# Tuning a nanobody against NADH-quinone oxidoreductase subunit F

The target is NADH-quinone oxidoreductase subunit F from Bacillota, possibly just one domain of it.

Target sequence: MIAIEVCVGSSCFLRGAEAVIRILQELVERHGVKAEVTLRGSFCMESCTQGVTIRIGPHLHRGVFPEQVPALFAREVLSELAGGGGEGGR

Starting nanobody, numbered sequentially along the chain: EVQLAESGGGLVEPGGSLRLSCAASGRLSLTLSRGWGRQAPGKQRELVATILIDGKIIYVDSVKGRFTISRDNAKNTVYLQMNSLKPEDTAVYYCNALVSDENGELWLSWGQGTQVTVSS

Structure prediction before any mutation:
Amino acid sequence: MIAIEVCVGSSCFLRGAEAVIRILQELVERHGVKAEVTLRGSFCMESCTQGVTIRIGPHLHRGVFPEQVPALFAREVLSELAGGGGEGGR
Amino acid sequence: EVQLAESGGGLVEPGGSLRLSCAASGRLSLTLSRGWGRQAPGKQRELVATILIDGKIIYVDSVKGRFTISRDNAKNTVYLQMNSLKPEDTAVYYCNALVSDENGELWLSWGQGTQVTVSS
Repeated sequence: MIAIEVCVGSSCFLRGAEAVIRILQELVERHGVKAEVTLRGSFCMESCTQGVTIRIGPHLHRGVFPEQVPALFAREVLSELAGGGGEGGR
Repeated sequence: EVQLAESGGGLVEPGGSLRLSCAASGRLSLTLSRGWGRQAPGKQRELVATILIDGKIIYVDSVKGRFTISRDNAKNTVYLQMNSLKPEDTAVYYCNALVSDENGELWLSWGQGTQVTVSS
């Protein structure tokens, strides 16, 4: 289970938090990983000045723009799920 | 699950006005935002207006001064008053709600959309 936390403070909404959330939901659905991923909101990250702040598992990512989300999801979520499963795909 | 129902779209001449309504029902544990997006033919859906949980209102620049978002919490309804309409406002307008459930999980829901056409 990987937790993705998105900053939902007003500053992050101005910088595109809704679009980030929409793309994350689409990626979770498209890749069929709903059981492995939970999407949460947080206000404690609201002081960012650039982009949207998100946390994926233990890693904090600041300055995330919506167009970067697919690559970030692949690197931080899909790679972790495949690597955590070991050689299951062989 | 939140259900959203839009109404109020239609055909209007340039310079005209429309008022859109969006009623919400279902599980509304904690509503973080209510708002409107739109999608013109061949374009991606874009934000139009949003009311946040702290009451702050966000508009996209192209509608500032012409559109007003408001809400009636007793009816779980948000409105979009659209004045001084232009042909470039032609789109399907969707309302949305971002909700946090009792477990803290986010749910972003969209309605089925209502057509707004601005044409002479």

Nothing here was measured in a lab: structures and outcomes alike are computed predictions.

1. The first variant combines K56Y, N96H, L98F and L108G. In the parent sequence, Lys56 rests on the target's Ser10, Asn96 hydrogen-bonds to its Glu18, Leu98 touches its Phe13 and Ile21, and Leu108 lies across its Glu18, Ile21 and Arg22. The variant comes out far behind in the prediction, with no reliable placement on the target. Stripping away the Leu108 side chain while enlarging other contact residues may spoil the fit, though no one substitution can be blamed.

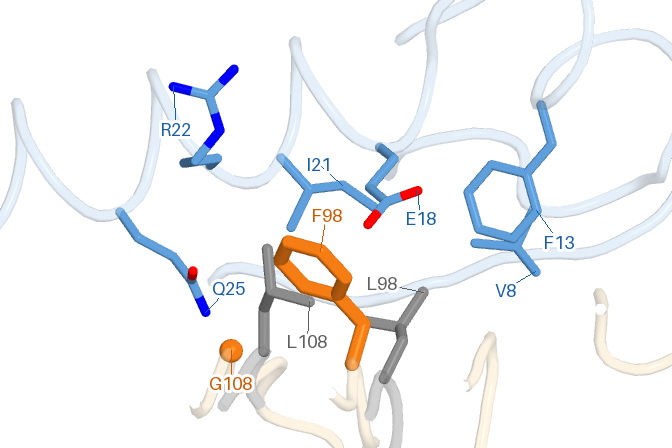
L98F and L108G near the target's Phe13, Glu18, Ile21 and Arg22, with old side chains gray, new ones orange and target residues blue. In every panel, a dashed line is a polar contact in that particular model; only those that persist from model to model count as bonds in the text.

2. Next come L98I and L106V. Leu98 meets the target's Phe13 and Ile21, while Leu106 covers its Ile21, Leu39, Arg40 and Gly41 and forms a backbone-to-backbone hydrogen bond with Leu39. Predicted binding is essentially unchanged, and the parent sequence stays. Ile98 adds the target's Glu18 to its contacts, and Val106 keeps the backbone bond but falls short of Ile21. Gains and losses, including several elsewhere, seem to cancel.

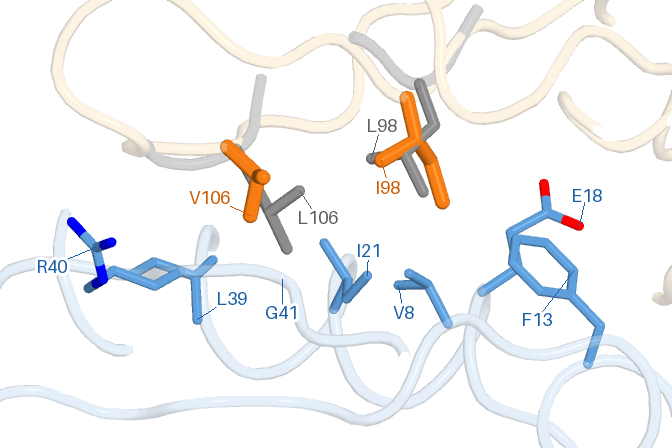
L106V and L98I beside the target's Phe13, Glu18, Ile21 and Leu39 to Gly41.

3. L106Y and L108H put rings in place of two leucines that share the target's Ile21. Leu106 also lies along the target strand from Leu39 to Gly41, and Leu108 reaches the helix residues Glu18 and Arg22. The pair is computed to be strongly unfavorable. No dependable complex emerges, perhaps because rigid rings with polar atoms suit this patch less well than leucines do.

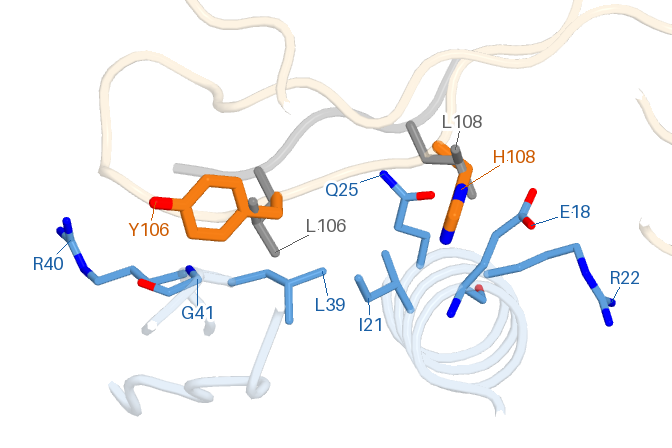
L106Y and L108H laid onto the parent's pose, by the target's Glu18, Ile21, Arg22 and Leu39 to Gly41.

4. This variant carries T50S, I58T, E105D and L106N. Thr50 grazes the target's Glu18, Ile58 sits on its Phe13 and Leu14, Glu105 brushes its Thr38 to Arg40, and Leu106 bridges its Ile21 and strand. The set is predicted to diminish binding sharply, leaving the pose uncertain. Making both 58 and 106 polar is a plausible cause, since each covers hydrophobic target surface.

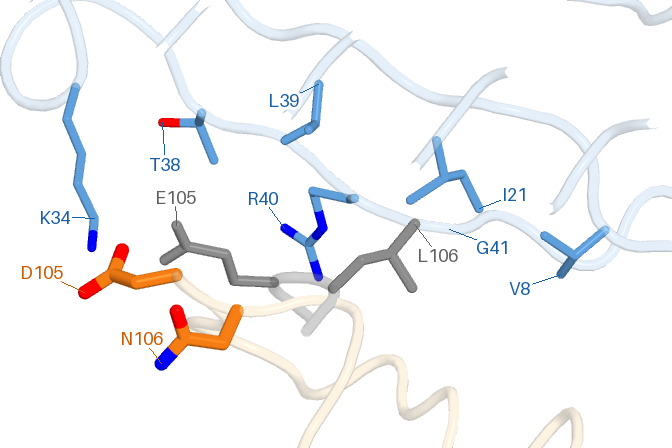
L106N and E105D next to the target's Ile21 and Thr38 to Gly41.

5. L106F changes only the leucine that spans the target's Ile21 and Leu39 to Gly41. It comes out level in the prediction and is not kept. Phe106 preserves those contacts and the backbone bond, and extends to the target's Val6. Elsewhere the changes are mixed: the binder's Leu108 gains a backbone hydrogen bond to the target's Gln25, but Asn103 loses its bond to the target's Arg40. A hydrophobic ring apparently fits without offering a net advantage.

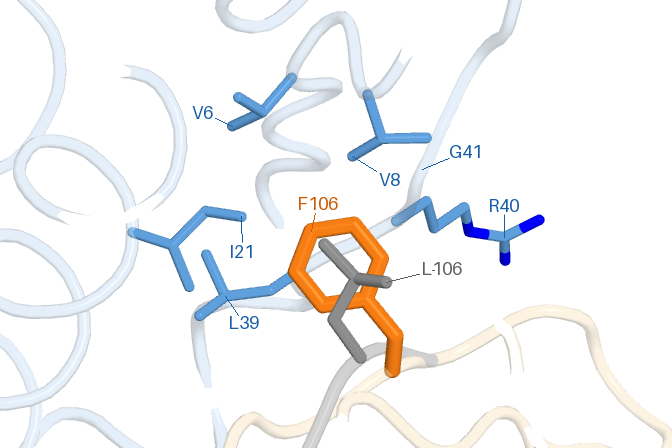
L106F among the target's Val6, Val8, Ile21 and Leu39 to Gly41.

6. L108H now appears alone, replacing the leucine that lies on the target's Glu18, Ile21 and Arg22. It is computed to be unfavorable, and the nanobody has no trustworthy pose. Leucine probably suits this spot because it covers both Ile21 and the hydrocarbon stems of the charged residues, which a polar ring would do less well. This substitution may account for part of the loss in variant 3.

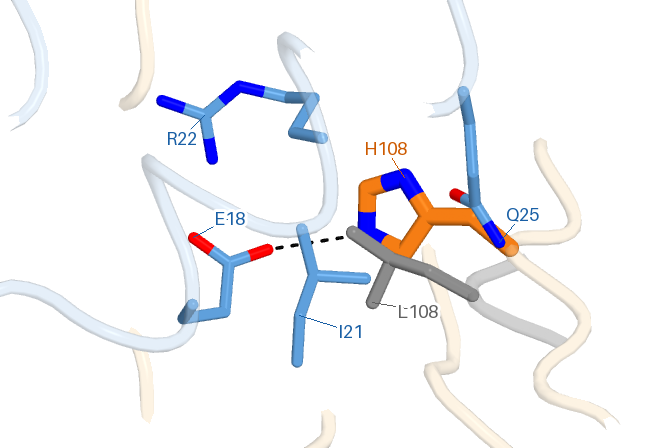
L108H facing the target's Glu18, Ile21, Arg22 and Gln25.

7. N103P, G104P, E105N and L108G rework the nanobody's CDR3 loop. Asn103 makes a backbone hydrogen bond to the target's Arg40, Gly104 and Glu105 skim the same strand, and Leu108 leans on the target helix around Ile21. The variant falls far behind in the prediction, with no settled binding position. Consecutive prolines could distort the loop, and glycine leaves the helix uncovered, but these effects cannot be separated.

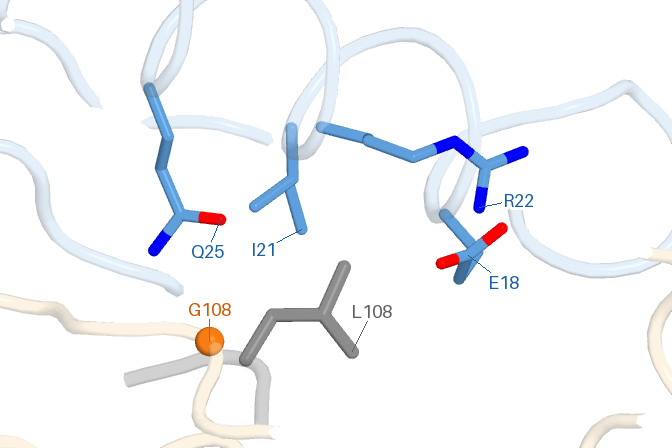
L108G opposite the target's Glu18, Ile21, Arg22 and Gln25.

8. L108V shortens the side chain resting on the target's Glu18, Ile21 and Arg22 while keeping it hydrophobic. This is predicted to diminish binding, and again the placement is unreliable. Hydrophobicity alone appears insufficient here. Valine branches close to the backbone and probably lacks leucine's reach.

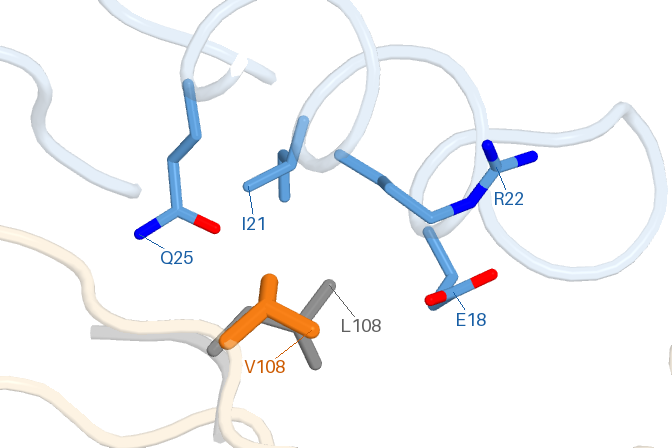
L108V by the target's Glu18, Ile21, Arg22 and Gln25.

9. L52F is paired with D101N. Leu52, in CDR2, touches the target's Ser10 and Phe13, while Asp101 has no lasting contact. The variant comes out ahead in the prediction and becomes the parent sequence. Phe52 keeps both contacts and adds the target's Gly9, and Asn101 stays out of the interface. Other contacts shift: the binder's Leu47 gains the target's Phe13, while Leu106 slips off its Ile21. A broad ring lying over small residues and beside another ring is an appealing explanation, although removing the charge at 101 could also contribute.

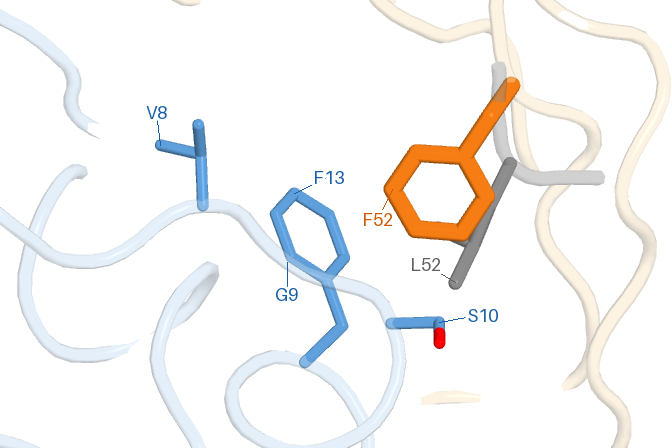
L52F against the target's Val8, Gly9, Ser10 and Phe13.

10. L106I swaps leucine for its isomer. At this stage Leu106 contacts the target's Leu39, Arg40 and Gly41 and holds the backbone bond to Leu39. The substitution is predicted to boost binding and is carried forward. Ile106 retains all of that and recovers the target's Ile21. The likely reason is that isoleucine favors an extended backbone, suited to pairing with a strand, and is also long enough to reach the helix.

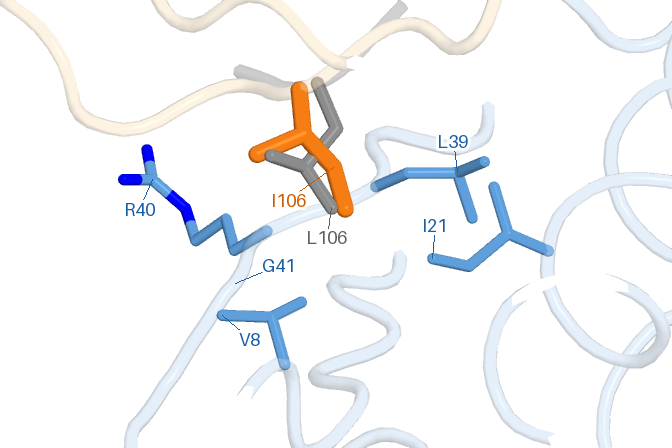
L106I between the target's Ile21 and Leu39 to Gly41.

11. K56Y, I58L, L98I and L108M arrive together. In the parent sequence, Lys56 touches the target's Ser10, Ile58 its Leu14, and Leu98 its Val8 and Phe13. Leu108 meets the target's Glu18 and Ile21, with a backbone bond to Gln25. The combination is computed to be very unfavorable. The new residues keep most of these contacts and even add some, but Ile98 loses the target's Val8, Phe52 loses its Gly9, and Asn96 no longer bonds to its Glu18. Those losses may outweigh the additions.

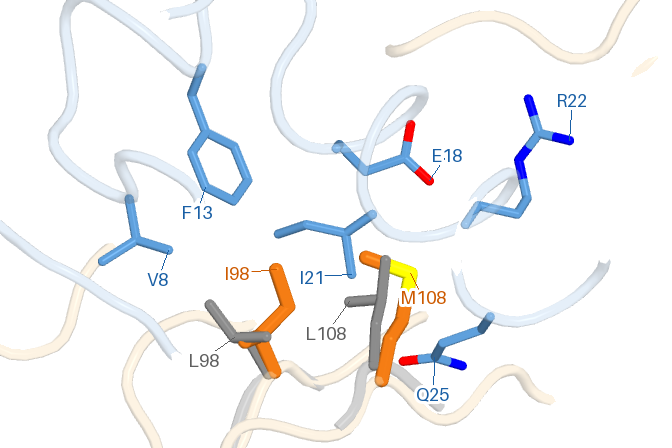
L108M and L98I near the target's Val8, Phe13, Glu18, Ile21, Arg22 and Gln25.

12. K56R and E105L alter a lysine that rests on the target's Ser10 and a glutamate that now hydrogen-bonds to its Thr38. This variant comes out behind in the prediction. Arg56 only grazes Ser10, and Leu105 lies against the target's Thr38 and Arg40 with no hydrogen bond. Trading a polar interaction for a hydrophobic one may be a poor exchange here, though the arginine could share responsibility.

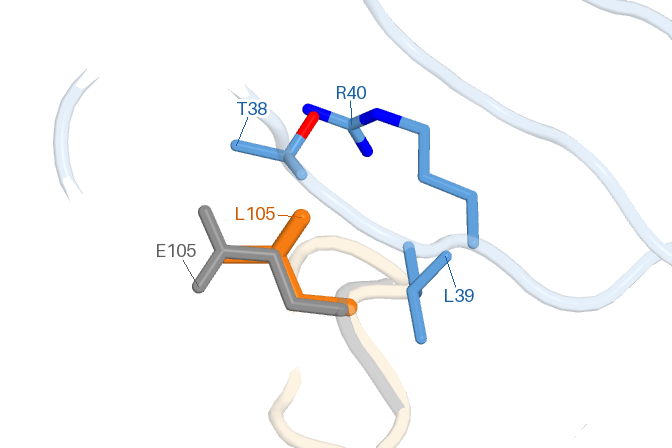
L105 in place of E105, beside the target's Thr38, Leu39 and Arg40.

13. The next set is S33N, K56T, N103D and W107T. Ser33 lightly touches the target's Phe13, Lys56 sits on its Ser10, Asn103 has the backbone bond to its Arg40, and Trp107 brushes its Gln25. The set is computed to be favorable, and all of it passes into the parent sequence. Asn33 settles against Phe13 and Asp103 keeps the backbone bond, while both threonines make only glancing contact. Closer packing on Phe13 or a negative charge in the vicinity of Arg40 might help, but the contacts offer no clear explanation.

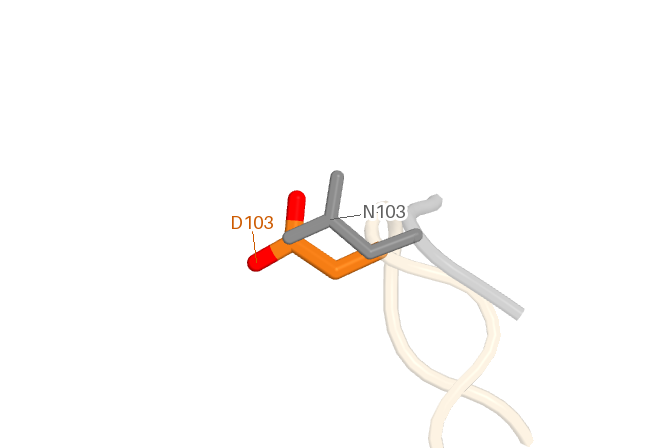
N103D on the nanobody, with no target residue close enough to be drawn.

14. This variant brings F52L, N96W, D103A and L108I. Phe52 covers the target's Gly9, Ser10 and Phe13, Asn96 and Asp103 bond to its Glu18 and Arg40 respectively, and Leu108 lies along its helix from Glu18 to Gln25. Predicted binding drops steeply. Ile108 reproduces the leucine's contacts, but Leu52 gives up Gly9, Trp96 presses on Phe13 and Glu18 without a hydrogen bond, and Ala103 loses the bond to Arg40. The new packing probably fails to make up for these losses.

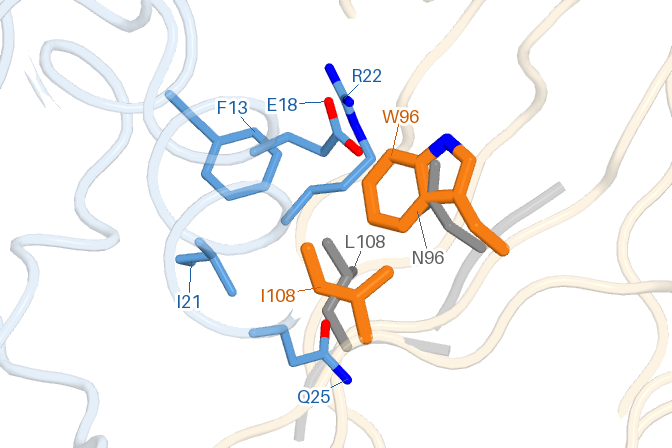
L108I and N96W by the target's Phe13, Glu18, Ile21, Arg22 and Gln25.

15. F52K puts a flexible, charged side chain where the ring covers the target's Gly9, Ser10 and Phe13. It is predicted to diminish binding greatly. Lys52 hydrogen-bonds to Ser10 but loses the ring's packing, and the binder's Ile58 and Leu98 also come away from Phe13. This lone substitution suggests that a hydrophobic residue at 52 supports the cluster around Phe13, and that a hydrogen bond is no replacement.

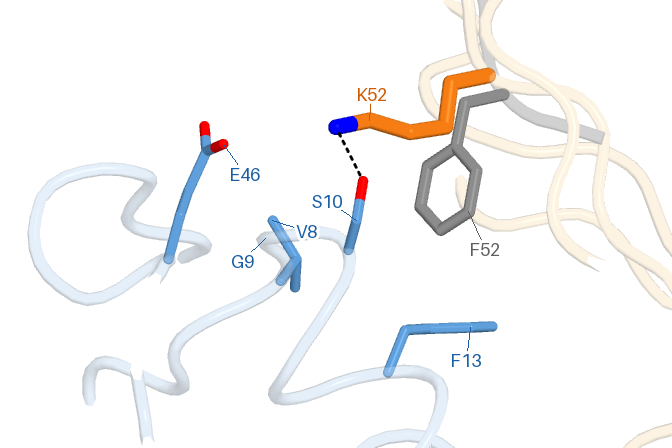
F52K near the target's Gly9, Ser10, Phe13 and Glu46.

16. N33K is combined with I106V. Asn33 rests on the target's Phe13, and Ile106 spans its Ile21 and Leu39 to Gly41. The pair lands well behind in the prediction, by a large margin. Lys33 keeps Phe13 and forms a salt bridge with the target's Glu18, while Val106 holds the strand but loses Ile21. That loss may matter, yet valine was tolerated in variant 2, so the cost of placing a charge against Phe13 is also a candidate.

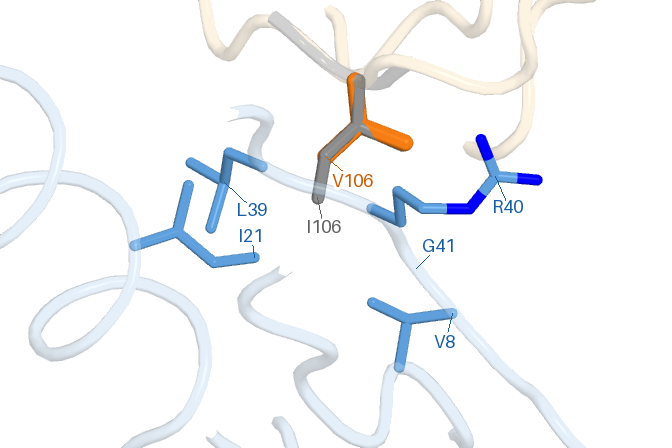
I106V beside the target's Val8, Ile21 and Leu39 to Gly41.

17. I106P replaces the isoleucine that touches the target's Ile21 and strand and pairs with the backbone of its Leu39. The substitution is computed to be highly unfavorable, and no credible pose is found. Proline has no backbone NH to donate and restricts the chain's shape, so it probably disrupts the pairing with the strand.

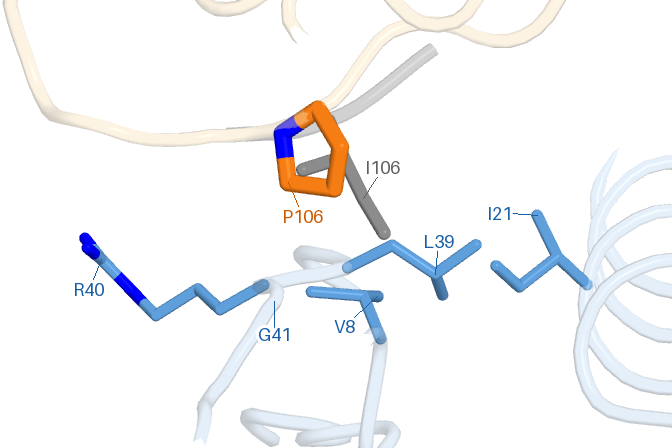
I106P laid onto the parent's pose, by the target's Val8, Ile21 and Leu39 to Gly41.

The best design overall is variant 13, which carries S33N, L52F, K56T, D101N, N103D, L106I and W107T. It comes out far ahead of the starting nanobody in the prediction, although its modelled interface is only moderately certain.

Final sequence: EVQLAESGGGLVEPGGSLRLSCAASGRLSLTLNRGWGRQAPGKQRELVATIFIDGTIIYVDSVKGRFTISRDNAKNTVYLQMNSLKPEDTAVYYCNALVSNEDGEITLSWGQGTQVTVSS

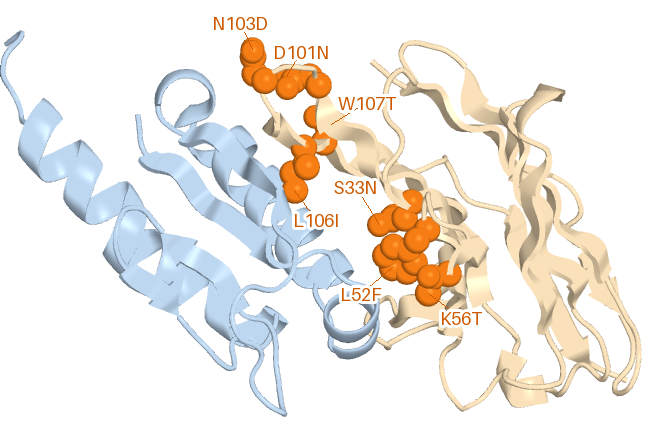
The whole final complex, with the target pale blue, the nanobody pale orange and the side chains that differ from the start as orange spheres.

For this target, the predictions favor hydrophobic cover around its Phe13. The binder's Phe52 provides this while reaching the target's Gly9 and Ser10, supported by Asn33, Leu47, Ile58 and Leu98. Along the target strand from Leu39 to Gly41, they favor a hydrophobic residue at binder position 106 that can pair with the Leu39 backbone. Isoleucine does best there and also reaches the target's Ile21. Against the target's Glu18, Ile21 and Arg22, leucine remains the choice at 108, with the binder's Trp110 alongside.

The favored designs also keep the hydrogen bonds from the binder's Asn96 to the target's Glu18 and from position 103 to its Arg40, though neither position was changed alone. The clearest things to avoid, according to the predictions, are lysine at 52, proline at 106, and histidine or valine at 108. Polar replacements at 58 and 106 also look risky, on the weaker evidence of combined substitutions. An extra contact, even a salt bridge, is no guarantee of better predicted binding when existing packing is lost.